The target, a carrier domain-containing protein from Amycolatopsis pithecellobii (possibly a single domain of it): MVNQTKQISEADAIRSWLRQQISQHTDRSLDLLENDVPLSSYGMDSISAISLAVEIEERYGLELDTDTLWEYRTIDRLVQLLTTLTPA

The starting antibody Fv: VH: EVQLVQSGAEVKKPGSSVKVSCKASGYNITINAMHWVRQAPGQSLEWIGYIHPRLGKIDYNQKFKNRATLTVDNPTNTAYMELSSLRSEDTAFYYCVNKRYSNYYWGQGTLVTVSS VL: DIQLTQSPSTLSASVGDRVTITCRASESPGEDIFSFDTWFQQKPGKAPKLLMYATSVLASGVPSRFSGSGSGTEFTLTISSLQPDDFATYYCQQSYGFRRSFGQGTKVEVK

Predicted starting complex, target first:
Amino acid sequence: MVNQTKQISEADAIRSWLRQQISQHTDRSLDLLENDVPLSSYGMDSISAISLAVEIEERYGLELDTDTLWEYRTIDRLVQLLTTLTPA
Amino acid sequence: EVQLVQSGAEVKKPGSSVKVSCKASGYNITINAMHWVRQAPGQSLEWIGYIHPRLGKIDYNQKFKNRATLTVDNPTNTAYMELSSLRSEDTAFYYCVNKRYSNYYWGQGTLVTVSS
Amino acid sequence: DIQLTQSPSTLSASVGDRVTITCRASESPGEDIFSFDTWFQQKPGKAPKLLMYATSVLASGVPSRFSGSGSGTEFTLTISSLQPDDFATYYCQQSYGFRRSFGQGTKVEVK
Repeated sequence: MVNQTKQISEADAIRSWLRQQISQHTDRSLDLLENDVPLSSYGMDSISAISLAVEIEERYGLELDTDTLWEYRTIDRLVQLLTTLTPA
Repeated sequence: EVQLVQSGAEVKKPGSSVKVSCKASGYNITINAMHWVRQAPGQSLEWIGYIHPRLGKIDYNQKFKNRATLTVDNPTNTAYMELSSLRSEDTAFYYCVNKRYSNYYWGQGTLVTVSS
Repeated sequence: DIQLTQSPSTLSASVGDRVTITCRASESPGEDIFSFDTWFQQKPGKAPKLLMYATSVLASGVPSRFSGSGSGTEFTLTISSLQPDDFATYYCQQSYGFRRSFGQGTKVEVK
């Protein structure tokens, strides 16, 4: 079955993927995730945060560190960061 | 393989300045923070500050804020720590440290001796 | 900034002993999922070596006799059965945001 890609911006694709990973790490439904809320507000701990960071690196072929992820600790901020760092 | 190689030992007089270099290989220092830490002989580790080129951020332990300057030279993949107004209590090993999640990369250390 | 106090400062022990080192922070680092409690091991003349991060996760190649626990203002490093290679100085570190604090160190020496 061919996945049908609608004309989704790269930012929308990144946001959707991040929300899915965060939903899994926090055990929260997607409807309860707000894009401008710090991830710690959903009960995510440091181990889960590292796991998320590694998933981002593998998915997008990036190198990150904890300081960068501290600075960009909401879904919207992470989308902003990843859009800037990801090759077109 | 990531390596941090620091400049050699230095002997300085009180009141002078020192600039320690930290050259990275196997890794681009502009994408992550470089921290600087010192350890006086037989003493504990002391955090000096950090520079994060990607984020455009620099900050220091308050103890060093007026004397330490951290910089990065992108073409040479080299970080620098400059400490001014040296005194005898600044005698220490100075380390550059790069951190990723489960990985820490320390330079070999640079002994700075401030003779009194 | 957060101050870290380790206890004890020096510990005399024999091979086979259970060793516990405590690190206590002057304040909680607050809400920050990217802040960590970290332990380093240092032997004379060497740079510190990462032992444990994120409170309880062993660094690569660290034996399972090392364990960690704790939260917020207090965290511990335990060596369940001390081995000759474990005589060293141990430092706790807490990272919070961009800043780092180190404990004063705990020297584990042969009894």

Numbering is sequential along each chain; binder residues carry VH or VL, and all others are the target's. The site was mostly helical, combining hydrophobic side chains such as I50, V54 and W70 with the acidic E57, E63, D65, D67 and E71. Every verdict on binding came from a predicted score, and the structures too were computed, not measured.

## Step 1: VL I33L

The swap VL I33L, in CDR-L1, left predicted binding unchanged. Leucine lay against target L39, S40, M44 and A49, as its isomer had, and preserved the backbone hydrogen bond to S46. The starting design was retained.

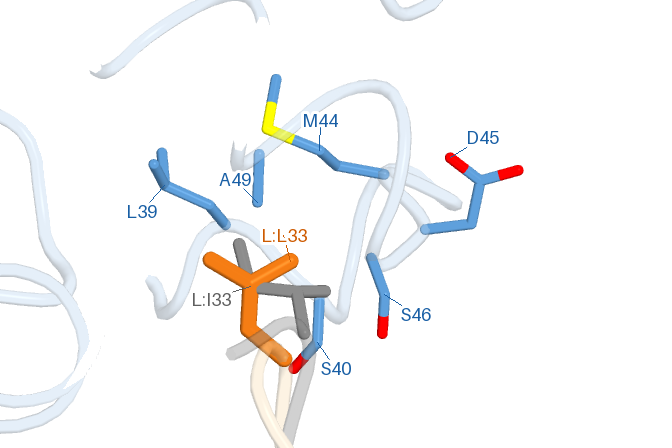
VL I33L near target L39, S40, M44, S46 and A49, with the old side chain gray, the new one orange and target residues blue. These views use one predicted model apiece and draw its polar contacts as dashes; only those that persist from model to model count as bonds in the text.

## Step 2: VL I33G

VL I33G improved predicted binding greatly. Glycine gave up the side-chain packing, and its backbone bonded to target S40 instead of S46. The pose shifted: VH K99 gained a salt bridge to target D67, while VH R100 lost its bridge to E57. A smaller, more flexible residue may have let the antibody settle differently. This became the best design so far.

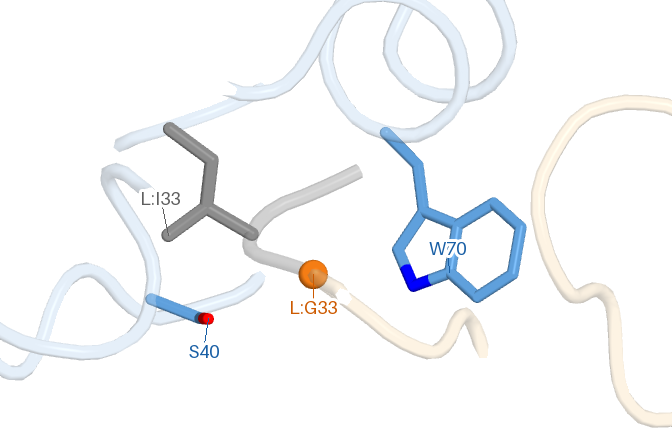
VL I33G near target S40 and W70, with the old binder laid onto the new pose.

## Step 3: VH R54Y

In CDR-H2, VH R54Y underperformed in silico and was dropped. Arginine had touched target L85 and hydrogen-bonded to the E63 backbone. Tyrosine rested on L81, T84 and L85 without that bond, and VL G33 lost its bond to target S40. Broader packing apparently did not offset the disturbance.

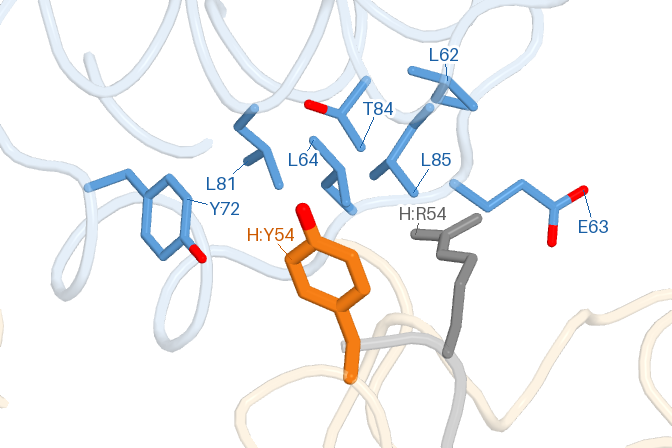
VH R54Y with target E63, L81, T84 and L85.

## Step 4: VL A54H

VL A54H was predicted to diminish binding and was not kept. This CDR-L2 alanine had grazed target S46, I47 and I50. Histidine leaned on S46, while VL F36 and VL Y53 lost contact with I50, suggesting that the extra bulk disrupted neighboring packing.

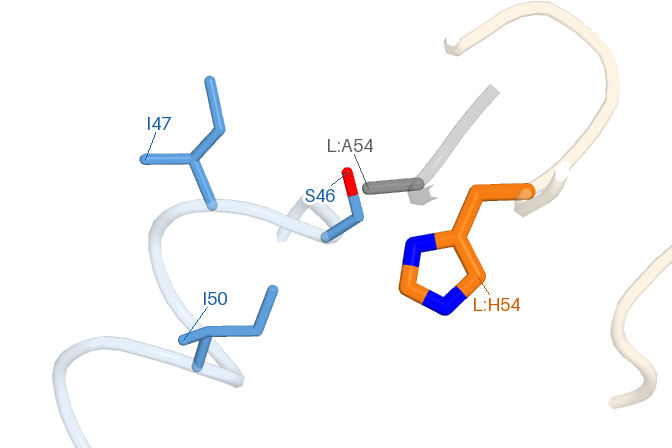
VL A54H beside target S46, I47 and I50.

## Step 5: VL G30L

Predicted binding held steady with VL G30L. Old and new residues alike only brushed target S40, so this CDR-L1 position seemed to offer leucine little to grip. Glycine stayed.

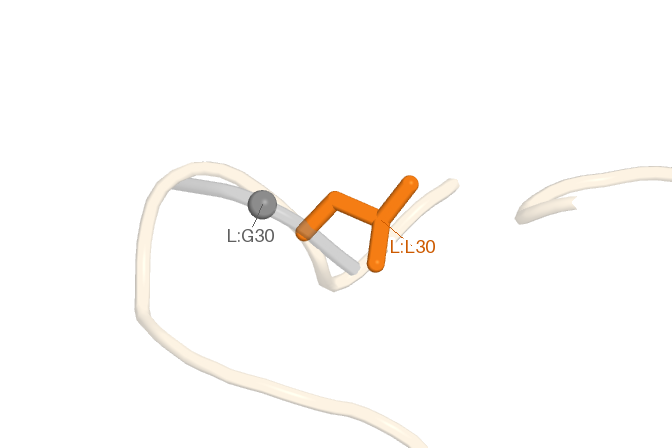
VL G30L, with no target residue close enough to draw.

## Step 6: VL F98L

VL F98L, in CDR-L3, was far inferior by the score and was discarded. The phenylalanine had lain across target D67, T68 and E71. The variant could not be placed reliably on the target, so the importance of the lost ring could only be inferred.

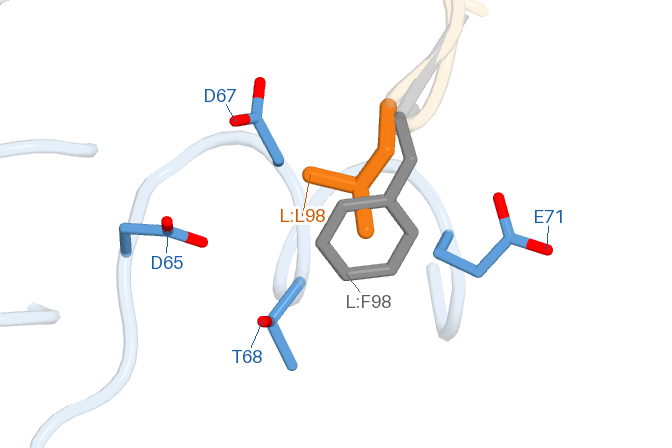
VL F98L laid onto the earlier pose, near target D67, T68 and E71.

## Step 7: VL F36Q

The swap VL F36Q was predicted to be harmless, though it was not adopted. The CDR-L1 ring had pressed against target S46, I50 and T66, whereas glutamine merely skimmed S46, T66 and W70. That packing appeared dispensable.

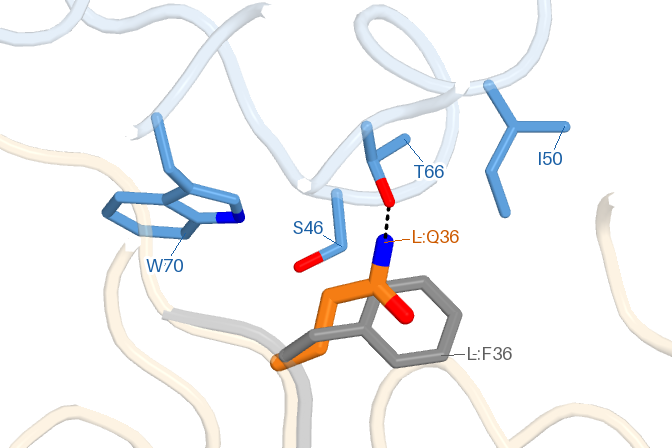
VL F36Q among target S46, I50, T66 and W70.

## Step 8: VL Y96E

With VL Y96E, predicted binding was essentially unchanged. The CDR-L3 tyrosine had met target W70, and glutamate found no lasting partner, implying that the aromatic contact contributed little. Tyrosine remained.

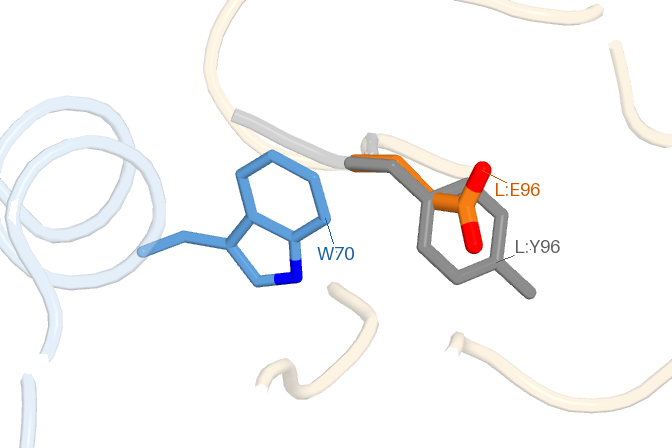
VL Y96E beside target W70.

## Step 9: VL F98S

VL F98S sharply reduced predicted binding and was rejected. Small, polar serine made no consistent target contact where the ring had covered D67, T68 and E71. A new hydrogen bond from VH H35 to target D67 seemed a poor substitute for that surface.

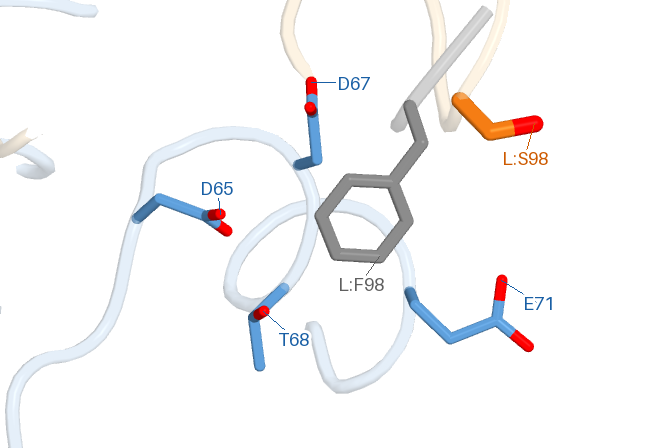
VL F98S near target D67, T68 and E71.

## Step 10: VH R54W

VH R54W was predicted to be harmful, so arginine stayed. Tryptophan contacted target T84 and L85 but made no bond to the E63 backbone, and VH K57 lost its packing against E71 and Y72. The cost may have been spread along the loop.

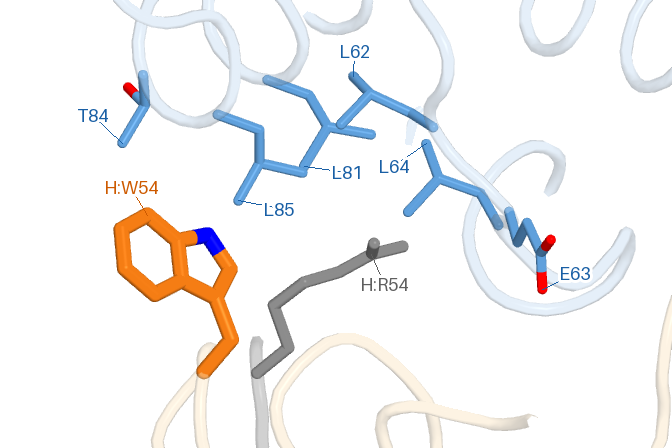
VH R54W with target E63, T84 and L85.

## Step 11: VH K99Y

In CDR-H3, VH K99Y underperformed badly in silico and was set aside. Lysine had hydrogen-bonded to target T66 and formed a salt bridge with D67; tyrosine scarcely reached D65. Removing a positive charge from this acidic patch was the likely cause, even though VH R100 regained its bridge to target E57.

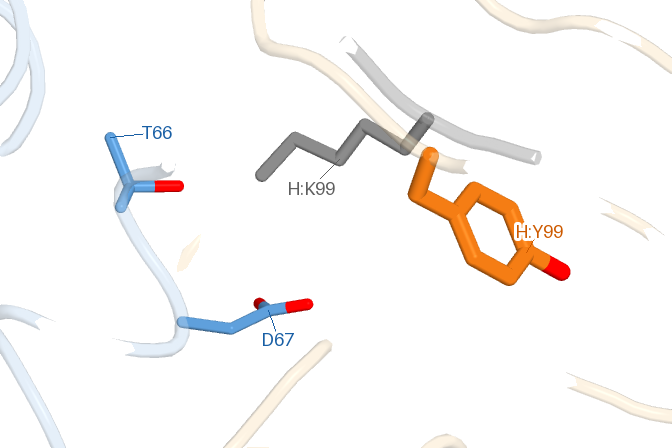
VH K99Y beside target T66 and D67.

## Step 12: VH R54V

By the score, VH R54V was inferior to the best design so far, which stood. Valine still touched target L85, but its short, nonpolar side chain could not bond to E63. VH K57 again lost packing on target E71 and Y72, and new bonds from VH N32 to the target backbone apparently did not compensate.

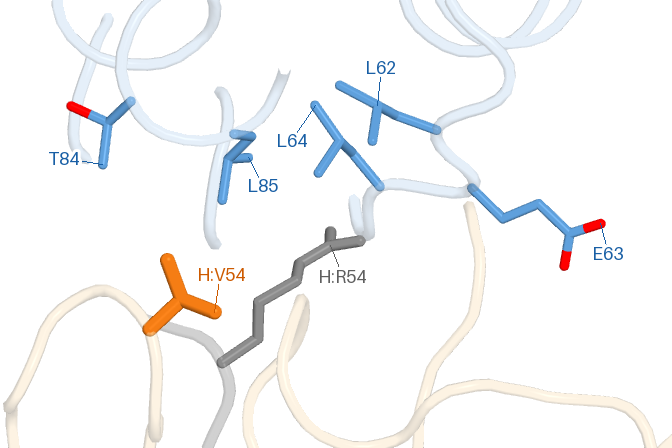
VH R54V with target E63, L64 and L85.

## Step 13: VH Y101F

VH Y101F made little difference to predicted binding and was not carried forward. Removing the hydroxyl from this CDR-H3 residue erased hydrogen bonds to target E57 and the L64 backbone, but the ring still sat against A53, V54, E57 and E63. The ring thus seemed to matter more than the hydroxyl.

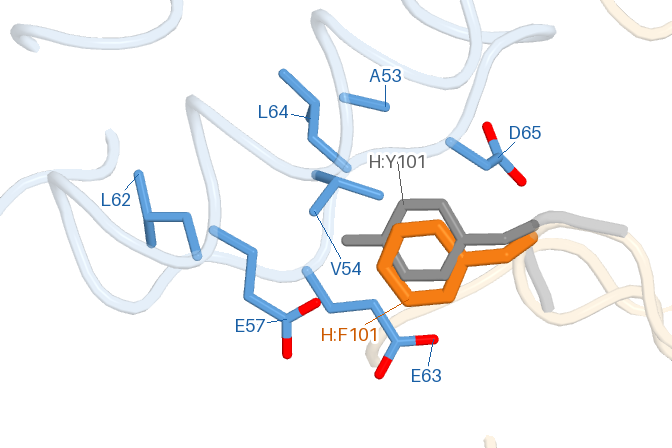
VH Y101F among target A53, V54, E57, E63 and L64.

## Step 14: VL F98M

VL F98M was predicted to diminish binding severely, and phenylalanine was retained. No trustworthy pose emerged to explain the loss. Methionine is hydrophobic, but its flexible chain presumably could not replace a flat ring over target D67, T68 and E71.

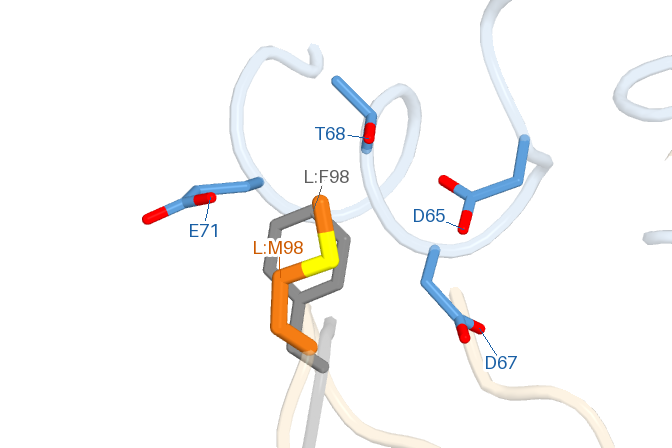
VL F98M laid onto the earlier pose, near target D67, T68 and E71.

## Step 15: VL F34P

VL F34P outperformed the best design so far in silico and took its place. Phenylalanine had contacted target L39, S40, M44 and W70; proline nestled against D45 and W70. Nearby, VL G30 took over from VL G33 in bonding to target S40, and VL E31 reached P38 and R73. Proline restricts the backbone and may have favored a better-fitting CDR-L1 shape.

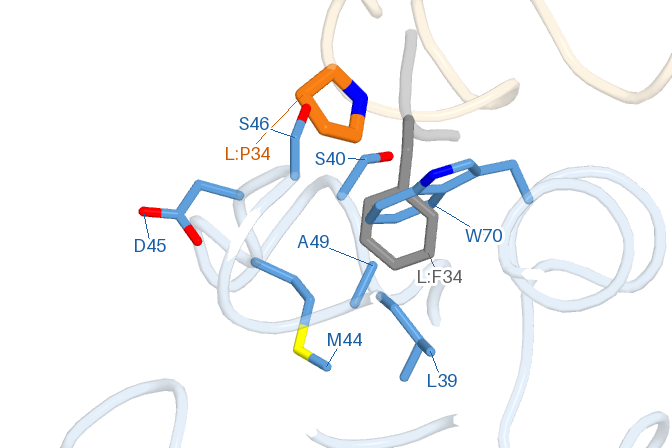
VL F34P near target L39, S40, M44, D45 and W70.

## Step 16: VH R54Q

On this new background, VH R54Q left predicted binding about level and was not adopted. Glutamine touched target L85 but lacked the bond to E63, so that bond alone could hardly explain the earlier losses here. A flexible, polar side chain may be what suited the position, although the changed background clouded the comparison.

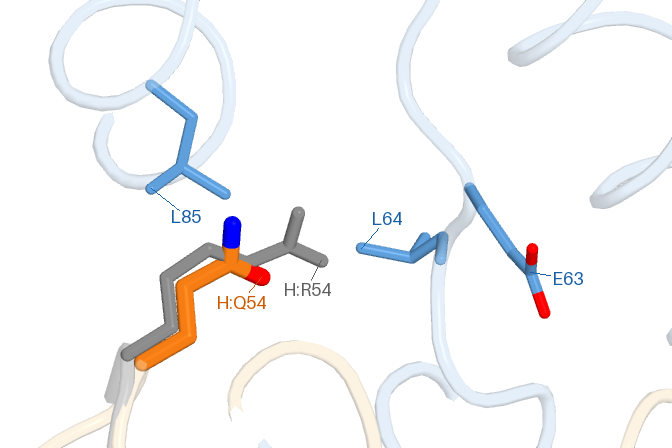
VH R54Q with target E63, L64 and L85.

## Step 17: VL F98Y

Predicted binding was reduced by VL F98Y, which was dropped. Tyrosine preserved the contacts with target D67, T68 and E71 and added a hydrogen bond to T68. However, VL G30 lost its bond to target S40, and VH I31 left E63. Accommodating the hydroxyl may have strained the fit elsewhere.

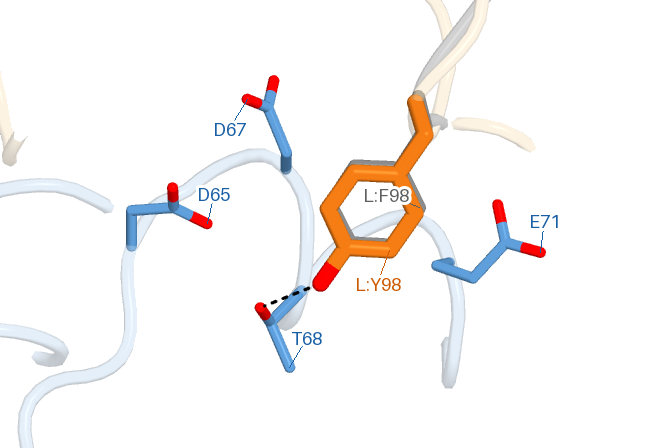
VL F98Y near target D67, T68 and E71.

## Step 18: VH Y101L

VH Y101L was inferior by the score, so tyrosine stayed. It had spanned target A53, V54 and E63 and bonded to E57, whereas leucine reached only V54. Backbone bonds from VL G30 and VL F98 to the target also disappeared. Since phenylalanine had been tolerated earlier, the missing ring was the likelier cause than the missing hydroxyl.

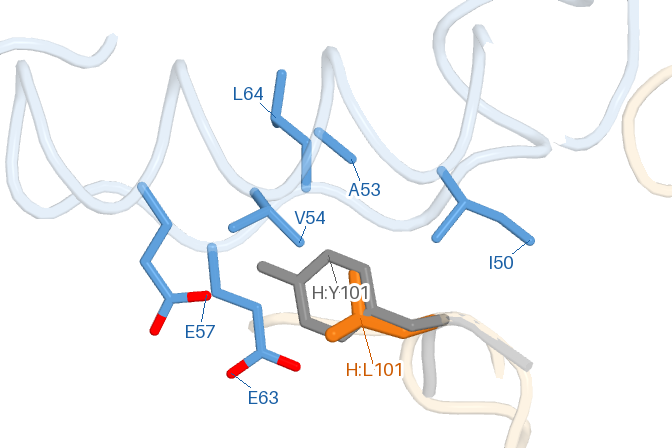
VH Y101L among target A53, V54, E57 and E63.

## The resulting design

The overall best design carried VL I33G and VL F34P: VH: EVQLVQSGAEVKKPGSSVKVSCKASGYNITINAMHWVRQAPGQSLEWIGYIHPRLGKIDYNQKFKNRATLTVDNPTNTAYMELSSLRSEDTAFYYCVNKRYSNYYWGQGTLVTVSS VL: DIQLTQSPSTLSASVGDRVTITCRASESPGEDGPSFDTWFQQKPGKAPKLLMYATSVLASGVPSRFSGSGSGTEFTLTISSLQPDDFATYYCQQSYGFRRSFGQGTKVEVK

It was far superior to the start by the score, and its interface was predicted with moderate confidence.

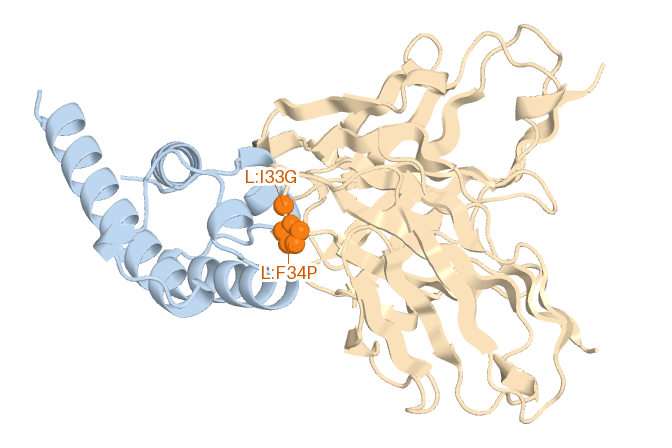
The whole final complex, with the target pale blue, the binder pale orange and the changes VL I33G and VL F34P as orange spheres.

Against this target, the predictions favored phenylalanine at VL 98, lying over target D67, T68 and E71, and lysine at VH 99, paired with D67. They also preferred an aromatic ring at VH 101 against target A53 and V54, and flexible, polar arginine or glutamine at VH 54. In CDR-L1, glycine at VL 33 and proline at VL 34 surpassed larger hydrophobic residues, probably through loop shape.

The predictions argued most strongly against removing the ring at VL 98 or putting tyrosine at VH 99. They also disfavored tyrosine at VL 98, leucine at VH 101, histidine at VL 54, and tyrosine, tryptophan or valine at VH 54.